The target is a PIN domain-containing protein from Methanosarcinaceae.

Target sequence: MHKSVHRAVVYPLKRSVRLRPGKTLPVKPSPAPIHSTETYDFPPEQSYFFDTNIWLYIYGPIGWPDQKSAIYSRTLREIRNSNGTIYINCMIISEFINAFSRIEFKQQTDYSRFKDFRNSLSFRPIAKDITSNVKKILRNTLACDPDLNVIDLPEIMSFFEQGKYDFNDLLFAEICRAKGLVFVTHDKDFSDMGVEILTANEKLLHR

Starting minibinder sequence: MPKYTLEDFQPEDFFEPMDEAGNDPAALQAMLDEYQALLEAEQNRRVGDDERYFQRRMIEALQGMVAFVQRALDEIEEAQ

Every structure here, and every gain or loss in binding, is a computational estimate rather than a measurement.

In the mutant p.Pro11Phe + p.Tyr53Arg + p.Gly64Lys, predicted binding is greatly diminished relative to the start, which remains the running best. Originally, binder Pro11 rests on target Trp64, and binder Tyr53, in helix 3, lies against target Glu104, Pro125 and Ile126 while hydrogen-bonding to Asp129. Binder Gly64 only grazes target Pro65. The mutant cannot be placed reliably, so its contacts cannot show which change is responsible.

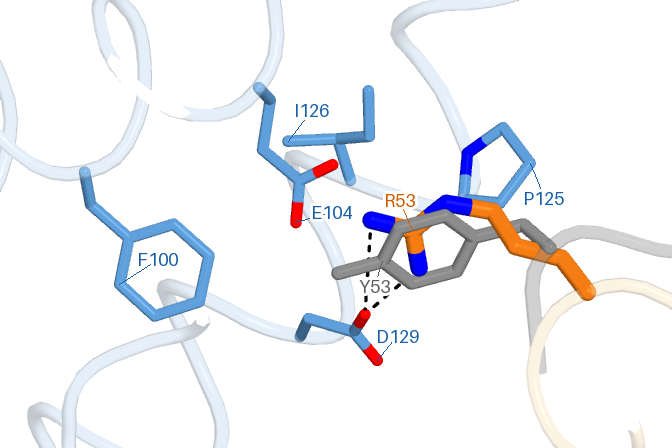
The change p.Tyr53Arg beside target Glu104, Pro125, Ile126 and Asp129, with the old side chain gray, the new one orange and target residues blue. In every panel, a dashed line is a polar contact in that particular model; the discussion ignores those that don't recur across predictions.

With p.Leu6Ile + p.Glu12Asp + p.Phe68Trp, the binder is predicted to hold the target more tightly, and this design becomes the running best. In binder helix 1, Glu12 only brushes target Tyr59, whereas the shorter Asp12 forms a salt bridge with target Arg77. In helix 3, the larger ring of Trp68 keeps target Asp66 and Ala70 and adds Pro65 and Gln67. Binder position 6 stays marginal, although the backbone of neighboring Glu7 gains hydrogen bonds to target Ser132 and Lys136. Any of these gains may contribute.

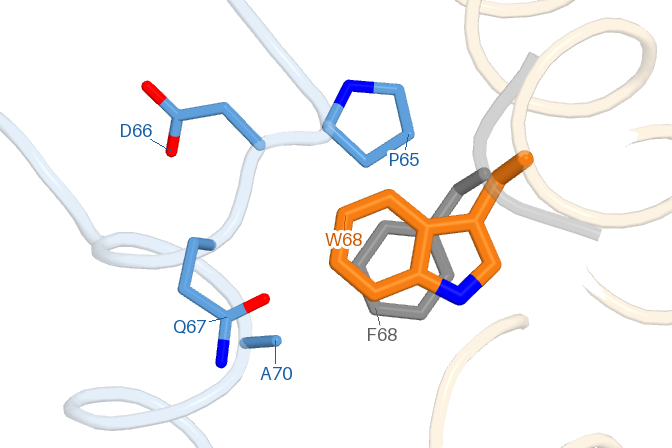
The change p.Phe68Trp with target Pro65, Asp66, Gln67 and Ala70.

For p.Phe9Ile + p.Phe15Leu + p.Phe54Leu, the computed verdict is strongly unfavorable, and the running best stands. Binder Phe15 spans target Trp64, Pro65, Ser69, Ala70 and Ser73, while leucine reaches only Ser73 and Arg74. Binder loop position 9 lets go of target Trp64 and Lys136, and position 54 leaves target Pro125, Lys128 and Asp129. All three replacements remain hydrophobic, which suggests that ring size or shape matters at one or more of these sites.

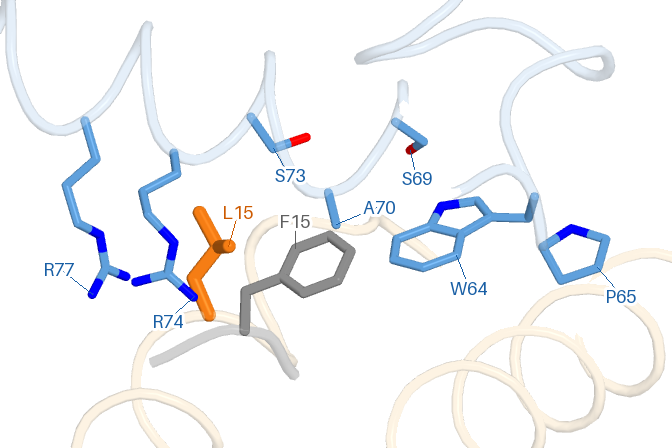
The change p.Phe15Leu near target Trp64, Ser73 and Arg74.

The predicted effect of p.Phe15His + p.Ala61Leu on binding is a decrease, so neither change is kept. Binder His15 retains target Trp64 and Ala70 and hydrogen-bonds to the Ala70 backbone, but gives up Pro65, Ser69 and Ser73. Binder Phe14 also loses target Pro65. In helix 3, Leu61 meets target Trp64 more fully than alanine does. The new contacts apparently do not repay the lost packing.

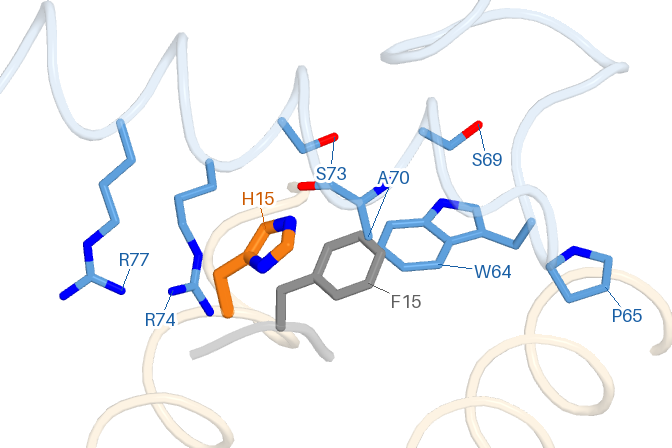
The change p.Phe15His near target Trp64, Pro65 and Ala70.

The design p.Phe14Ala + p.Glu16Ala is modelled as a much worse binder and is set aside. Trimming these helix 1 side chains to methyl groups removes most of the contact of Phe14 with target Trp64 and Pro65, and of Glu16 with target Arg77. The binder's loop also loses its backbone hydrogen bonds to target Ser132 and Lys136, so packing along the helix may help position the loop.

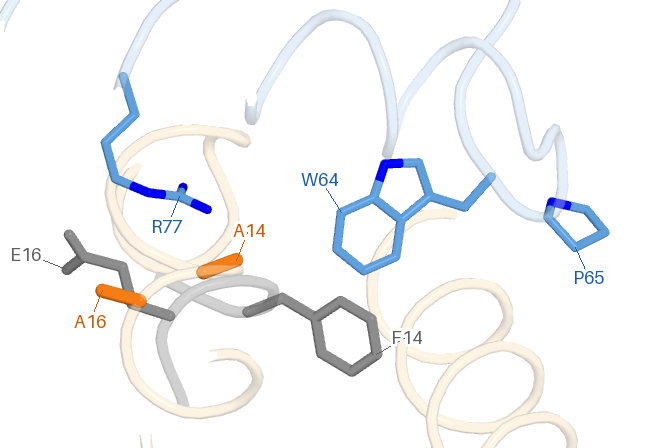
The changes p.Phe14Ala + p.Glu16Ala with target Trp64, Pro65 and Arg77.

If p.Phe9Ala + p.Asp12Ser + p.Phe54Trp is built into the running best, the target is expected to find it a far looser partner. Binder Ala9 loses target Trp64 and the backbone hydrogen bond to Lys136, and uncharged Ser12 cannot keep the salt bridge to target Arg77. Binder Trp54, despite its size, holds target Pro125 and Asp129 but drops Lys128. A new contact between binder Gln10 and target Tyr59 seems too little compensation, and the design is discarded.

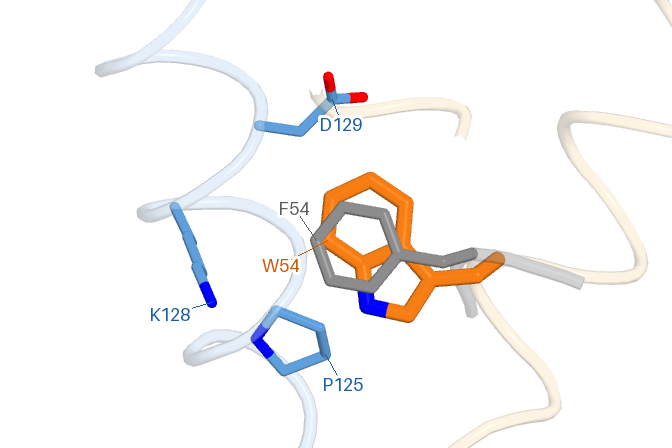
The change p.Phe54Trp with target Pro125, Lys128 and Asp129.

In the mutant p.Tyr53Phe + p.Gly64Arg, computed binding is sharply diminished, leaving the running best in place. Lacking the hydroxyl, binder Phe53 cannot hydrogen-bond to target Asp129 and retains only Ile126. Binder Arg64 now lies against target Trp64 and Pro65. The binder shifts, and its Arg57 replaces Arg56 as the salt-bridge partner of target Glu104. Either the missing hydroxyl or the added bulk could drive this movement.

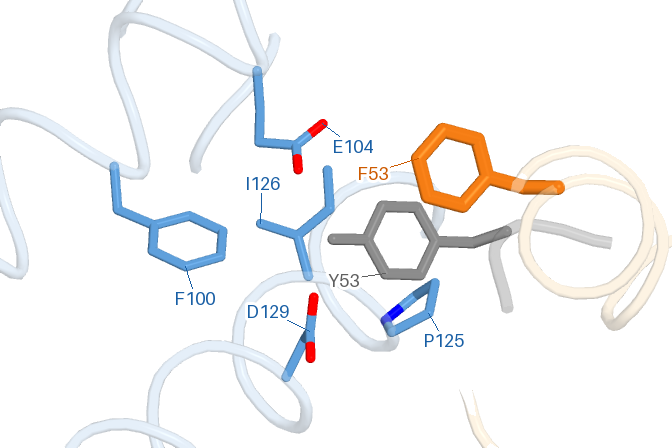
The change p.Tyr53Phe near target Glu104, Ile126 and Asp129.

With p.Tyr53Asn + p.Trp68Tyr, the binder is predicted to bind far less tightly, and both changes are dropped. No dependable arrangement of the complex emerges. Asparagine is probably too short to cover target Pro125 and Ile126 while reaching Asp129, and tyrosine offers less surface than tryptophan to the target patch around Gln67.

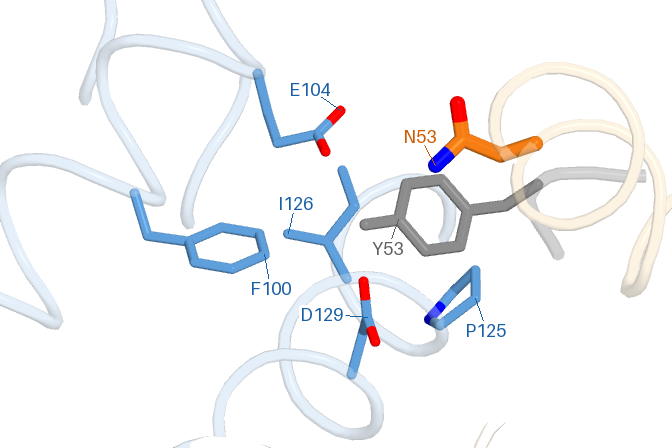
The change p.Tyr53Asn near target Pro125, Ile126 and Asp129.

For p.Phe15Gln + p.Trp68Phe, the modelled verdict is heavily unfavorable, and the running best is unchanged. The binder's placement is too uncertain to read contacts from. Since the starting design docks with Phe68, suspicion falls more on Gln15, which offers a flexible, polar amide to the surface around target Trp64 and Ala70. The pairing leaves that unproven.

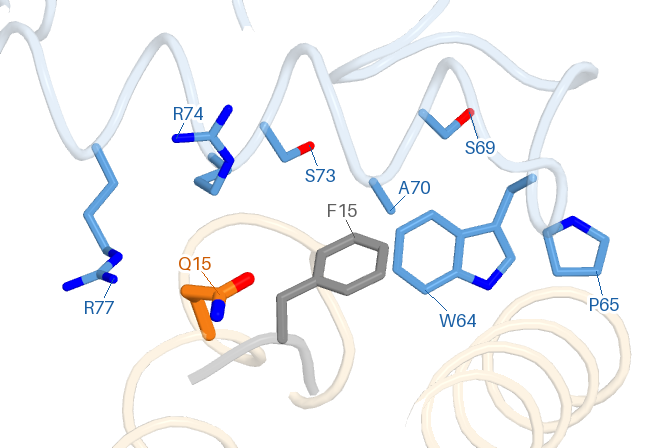
The change p.Phe15Gln near target Trp64, Ser69 and Ala70.

The computed effect of p.Phe15Pro + p.Asp19His on binding is a large decrease, with no trustworthy docking, and neither change carries forward. Proline removes the ring that meets target Trp64 and, lacking a backbone amide hydrogen, may distort binder helix 1. Histidine removes the negative charge through which binder Asp19 pairs with target Arg74 and Arg77.

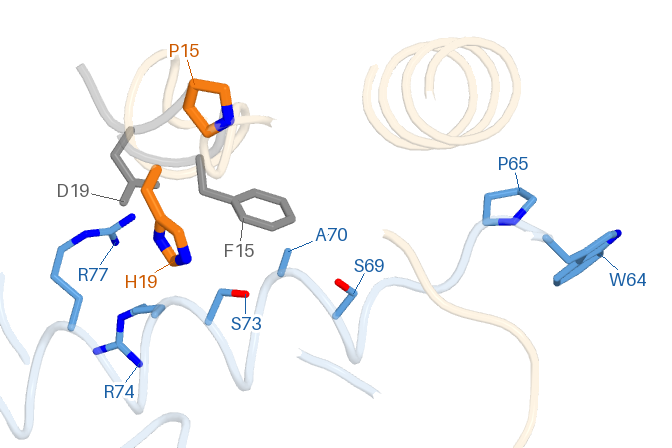
The changes p.Phe15Pro + p.Asp19His near target Trp64, Arg74 and Arg77.

The design p.Glu7Leu + p.Pro25Arg is predicted to be a better binder and becomes the running best. In the binder's loop, Leu7 preserves the backbone hydrogen bonds to target Ser132 and Lys136 and adds packing against Lys128 and Asp129, although binder Phe54 loses touch with that aspartate. Removing a negative charge near target Asp129 may also help. Binder position 25, in helix 2, makes no lasting target contact before or after, but an indirect contribution is possible.

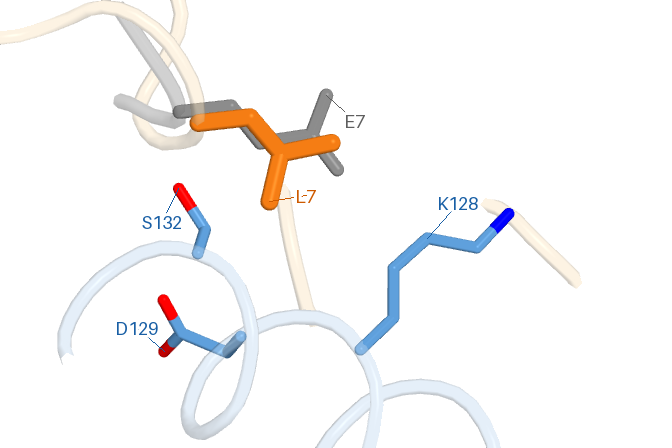
The change p.Glu7Leu with target Lys128, Asp129 and Ser132.

If p.Gln10Glu + p.Ile76Ala is introduced, the target is expected to find the binder a tighter partner, and this is the new running best. Binder Gln10 simply leans on target Lys136. Glutamate, similar in shape but negatively charged, keeps that contact and adds a hydrogen bond to target Tyr59 and a salt bridge with Arg139. Binder position 76, in helix 3, has no persistent target contact with either side chain, so Glu10 is the likelier source of the gain.

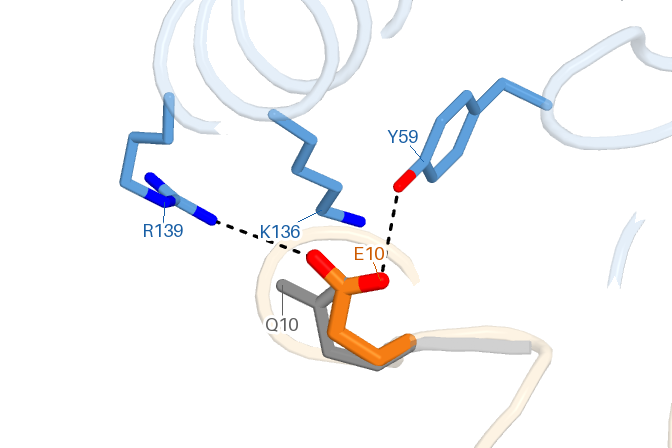
The change p.Gln10Glu with target Tyr59, Lys136 and Arg139.

In the mutant p.Phe14Tyr + p.Phe15Trp, predicted binding is greatly diminished, so the running best keeps its phenylalanines. Both of those rings sit against target Trp64 and Pro65, and the mutant finds no convincing position on the target. The fit may be too snug for an added hydroxyl or a larger ring, even though both changes preserve aromatic character.

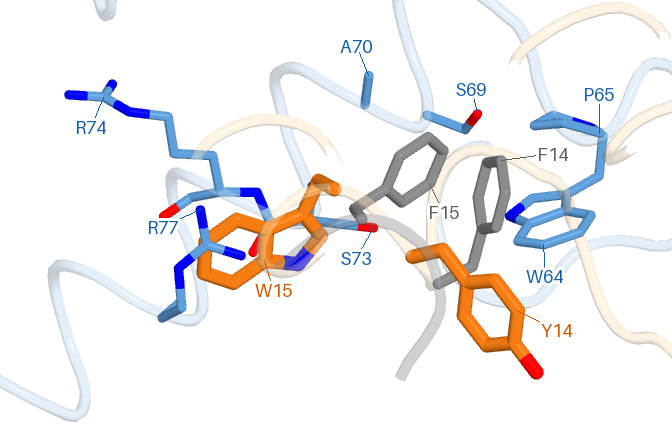
The changes p.Phe14Tyr + p.Phe15Trp, laid onto the earlier design's pose, near target Trp64, Pro65 and Ser73.

With p.Ala61Val + p.Gly64Trp + p.Trp68Tyr, the binder is modelled as binding less tightly, and the design is not kept. The binder's new Trp64 meets target Ile62 and Ser69 and hydrogen-bonds to the backbone of the target's own Trp64. However, binder Val61 trades target Trp64 for Ile62, and Tyr68 loses target Pro65 and Asp66. Binder Leu7, Phe9 and Pro11 also lose contacts, suggesting that extra bulk on helix 3 disturbs the fit elsewhere.

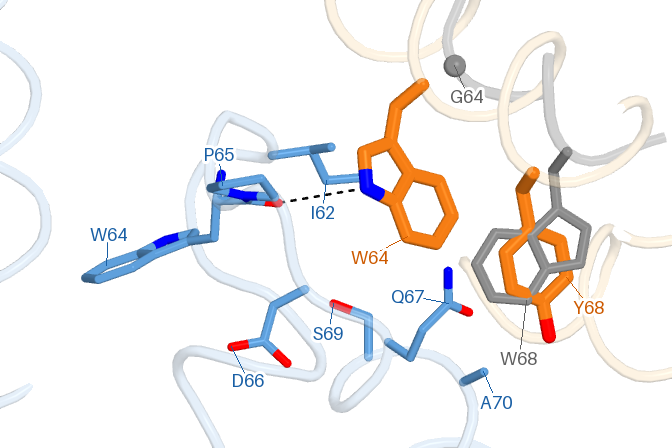
The changes p.Gly64Trp + p.Trp68Tyr near target Ile62, Trp64, Gln67 and Ser69.

For p.Pro11Phe + p.Trp68Ala, the predicted verdict is strongly unfavorable, and the running best holds. Binder Pro11 nestles against target Ile58, Tyr59 and Trp64, where phenylalanine may be too large. Alanine at binder position 68 removes the ring covering target Pro65, Asp66, Gln67 and Ala70. With no reliable model of this complex, both explanations remain inferences.

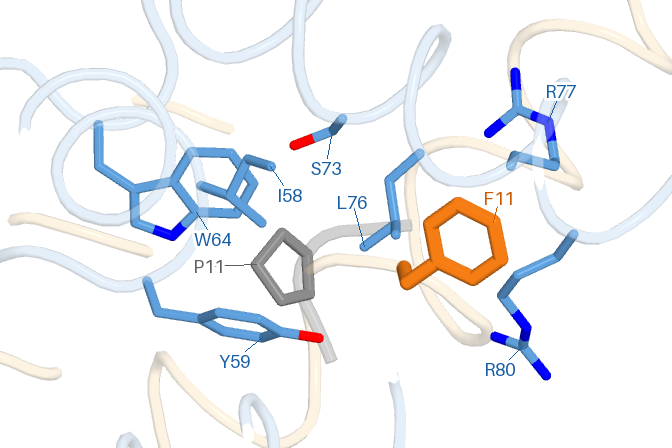
The change p.Pro11Phe near target Ile58, Tyr59 and Trp64.

The expected effect of p.Glu10Gln + p.Glu16Gly on binding is a decrease, and neither change is adopted. Binder Gln10 keeps target Lys136 but loses the bonds to Tyr59 and Arg139, consistent with the charge being useful here. Binder Gly16 scarcely reaches target Arg77 and may loosen helix 1, so it could share the blame.

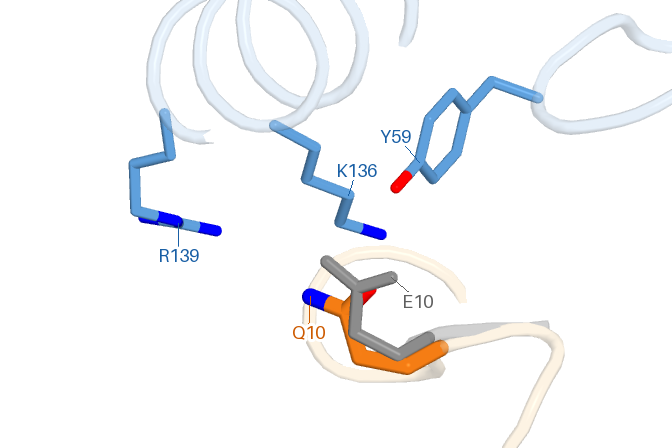
The change p.Glu10Gln with target Tyr59, Lys136 and Arg139.

The best design overall, predicted to be far better than the start, carries p.Leu6Ile + p.Glu7Leu + p.Gln10Glu + p.Glu12Asp + p.Pro25Arg + p.Phe68Trp + p.Ile76Ala.

Final sequence: MPKYTILDFEPDDFFEPMDEAGNDRAALQAMLDEYQALLEAEQNRRVGDDERYFQRRMIEALQGMVAWVQRALDEAEEAQ

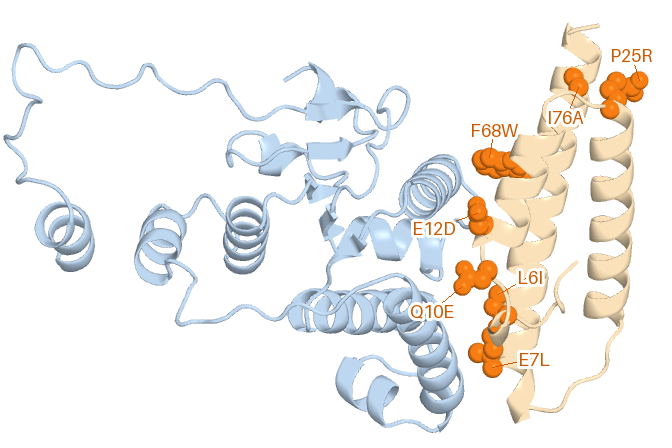
The whole final complex, with the target pale blue, the binder pale orange and side chains that differ from the start as orange spheres.

The predictions favor a binder that surrounds target Trp64 with closely fitted nonpolar side chains: Phe9, Pro11, Phe14, Phe15, Ala61 and Met65, with the broad ring of Trp68 covering the adjoining patch. Around target Pro125 and Asp129, they favor the ring and hydroxyl of binder Tyr53, supported by Phe54 and Leu7. They also favor matched charges, with acidic binder positions 10, 12 and 19 facing target Arg139 and Arg77, and binder Arg56 and Arg57 facing target Glu104 and Asp129. The binder's loop backbone is best left within reach of target Ser132 and Lys136.

Because every design combines changes, these single-position preferences are inferred. Within that limit, the predictions argue against replacing binder Phe15 or Tyr53, even conservatively, against shrinking Trp68 or Glu16, and against adding bulk at Pro11, Ala61 or Gly64.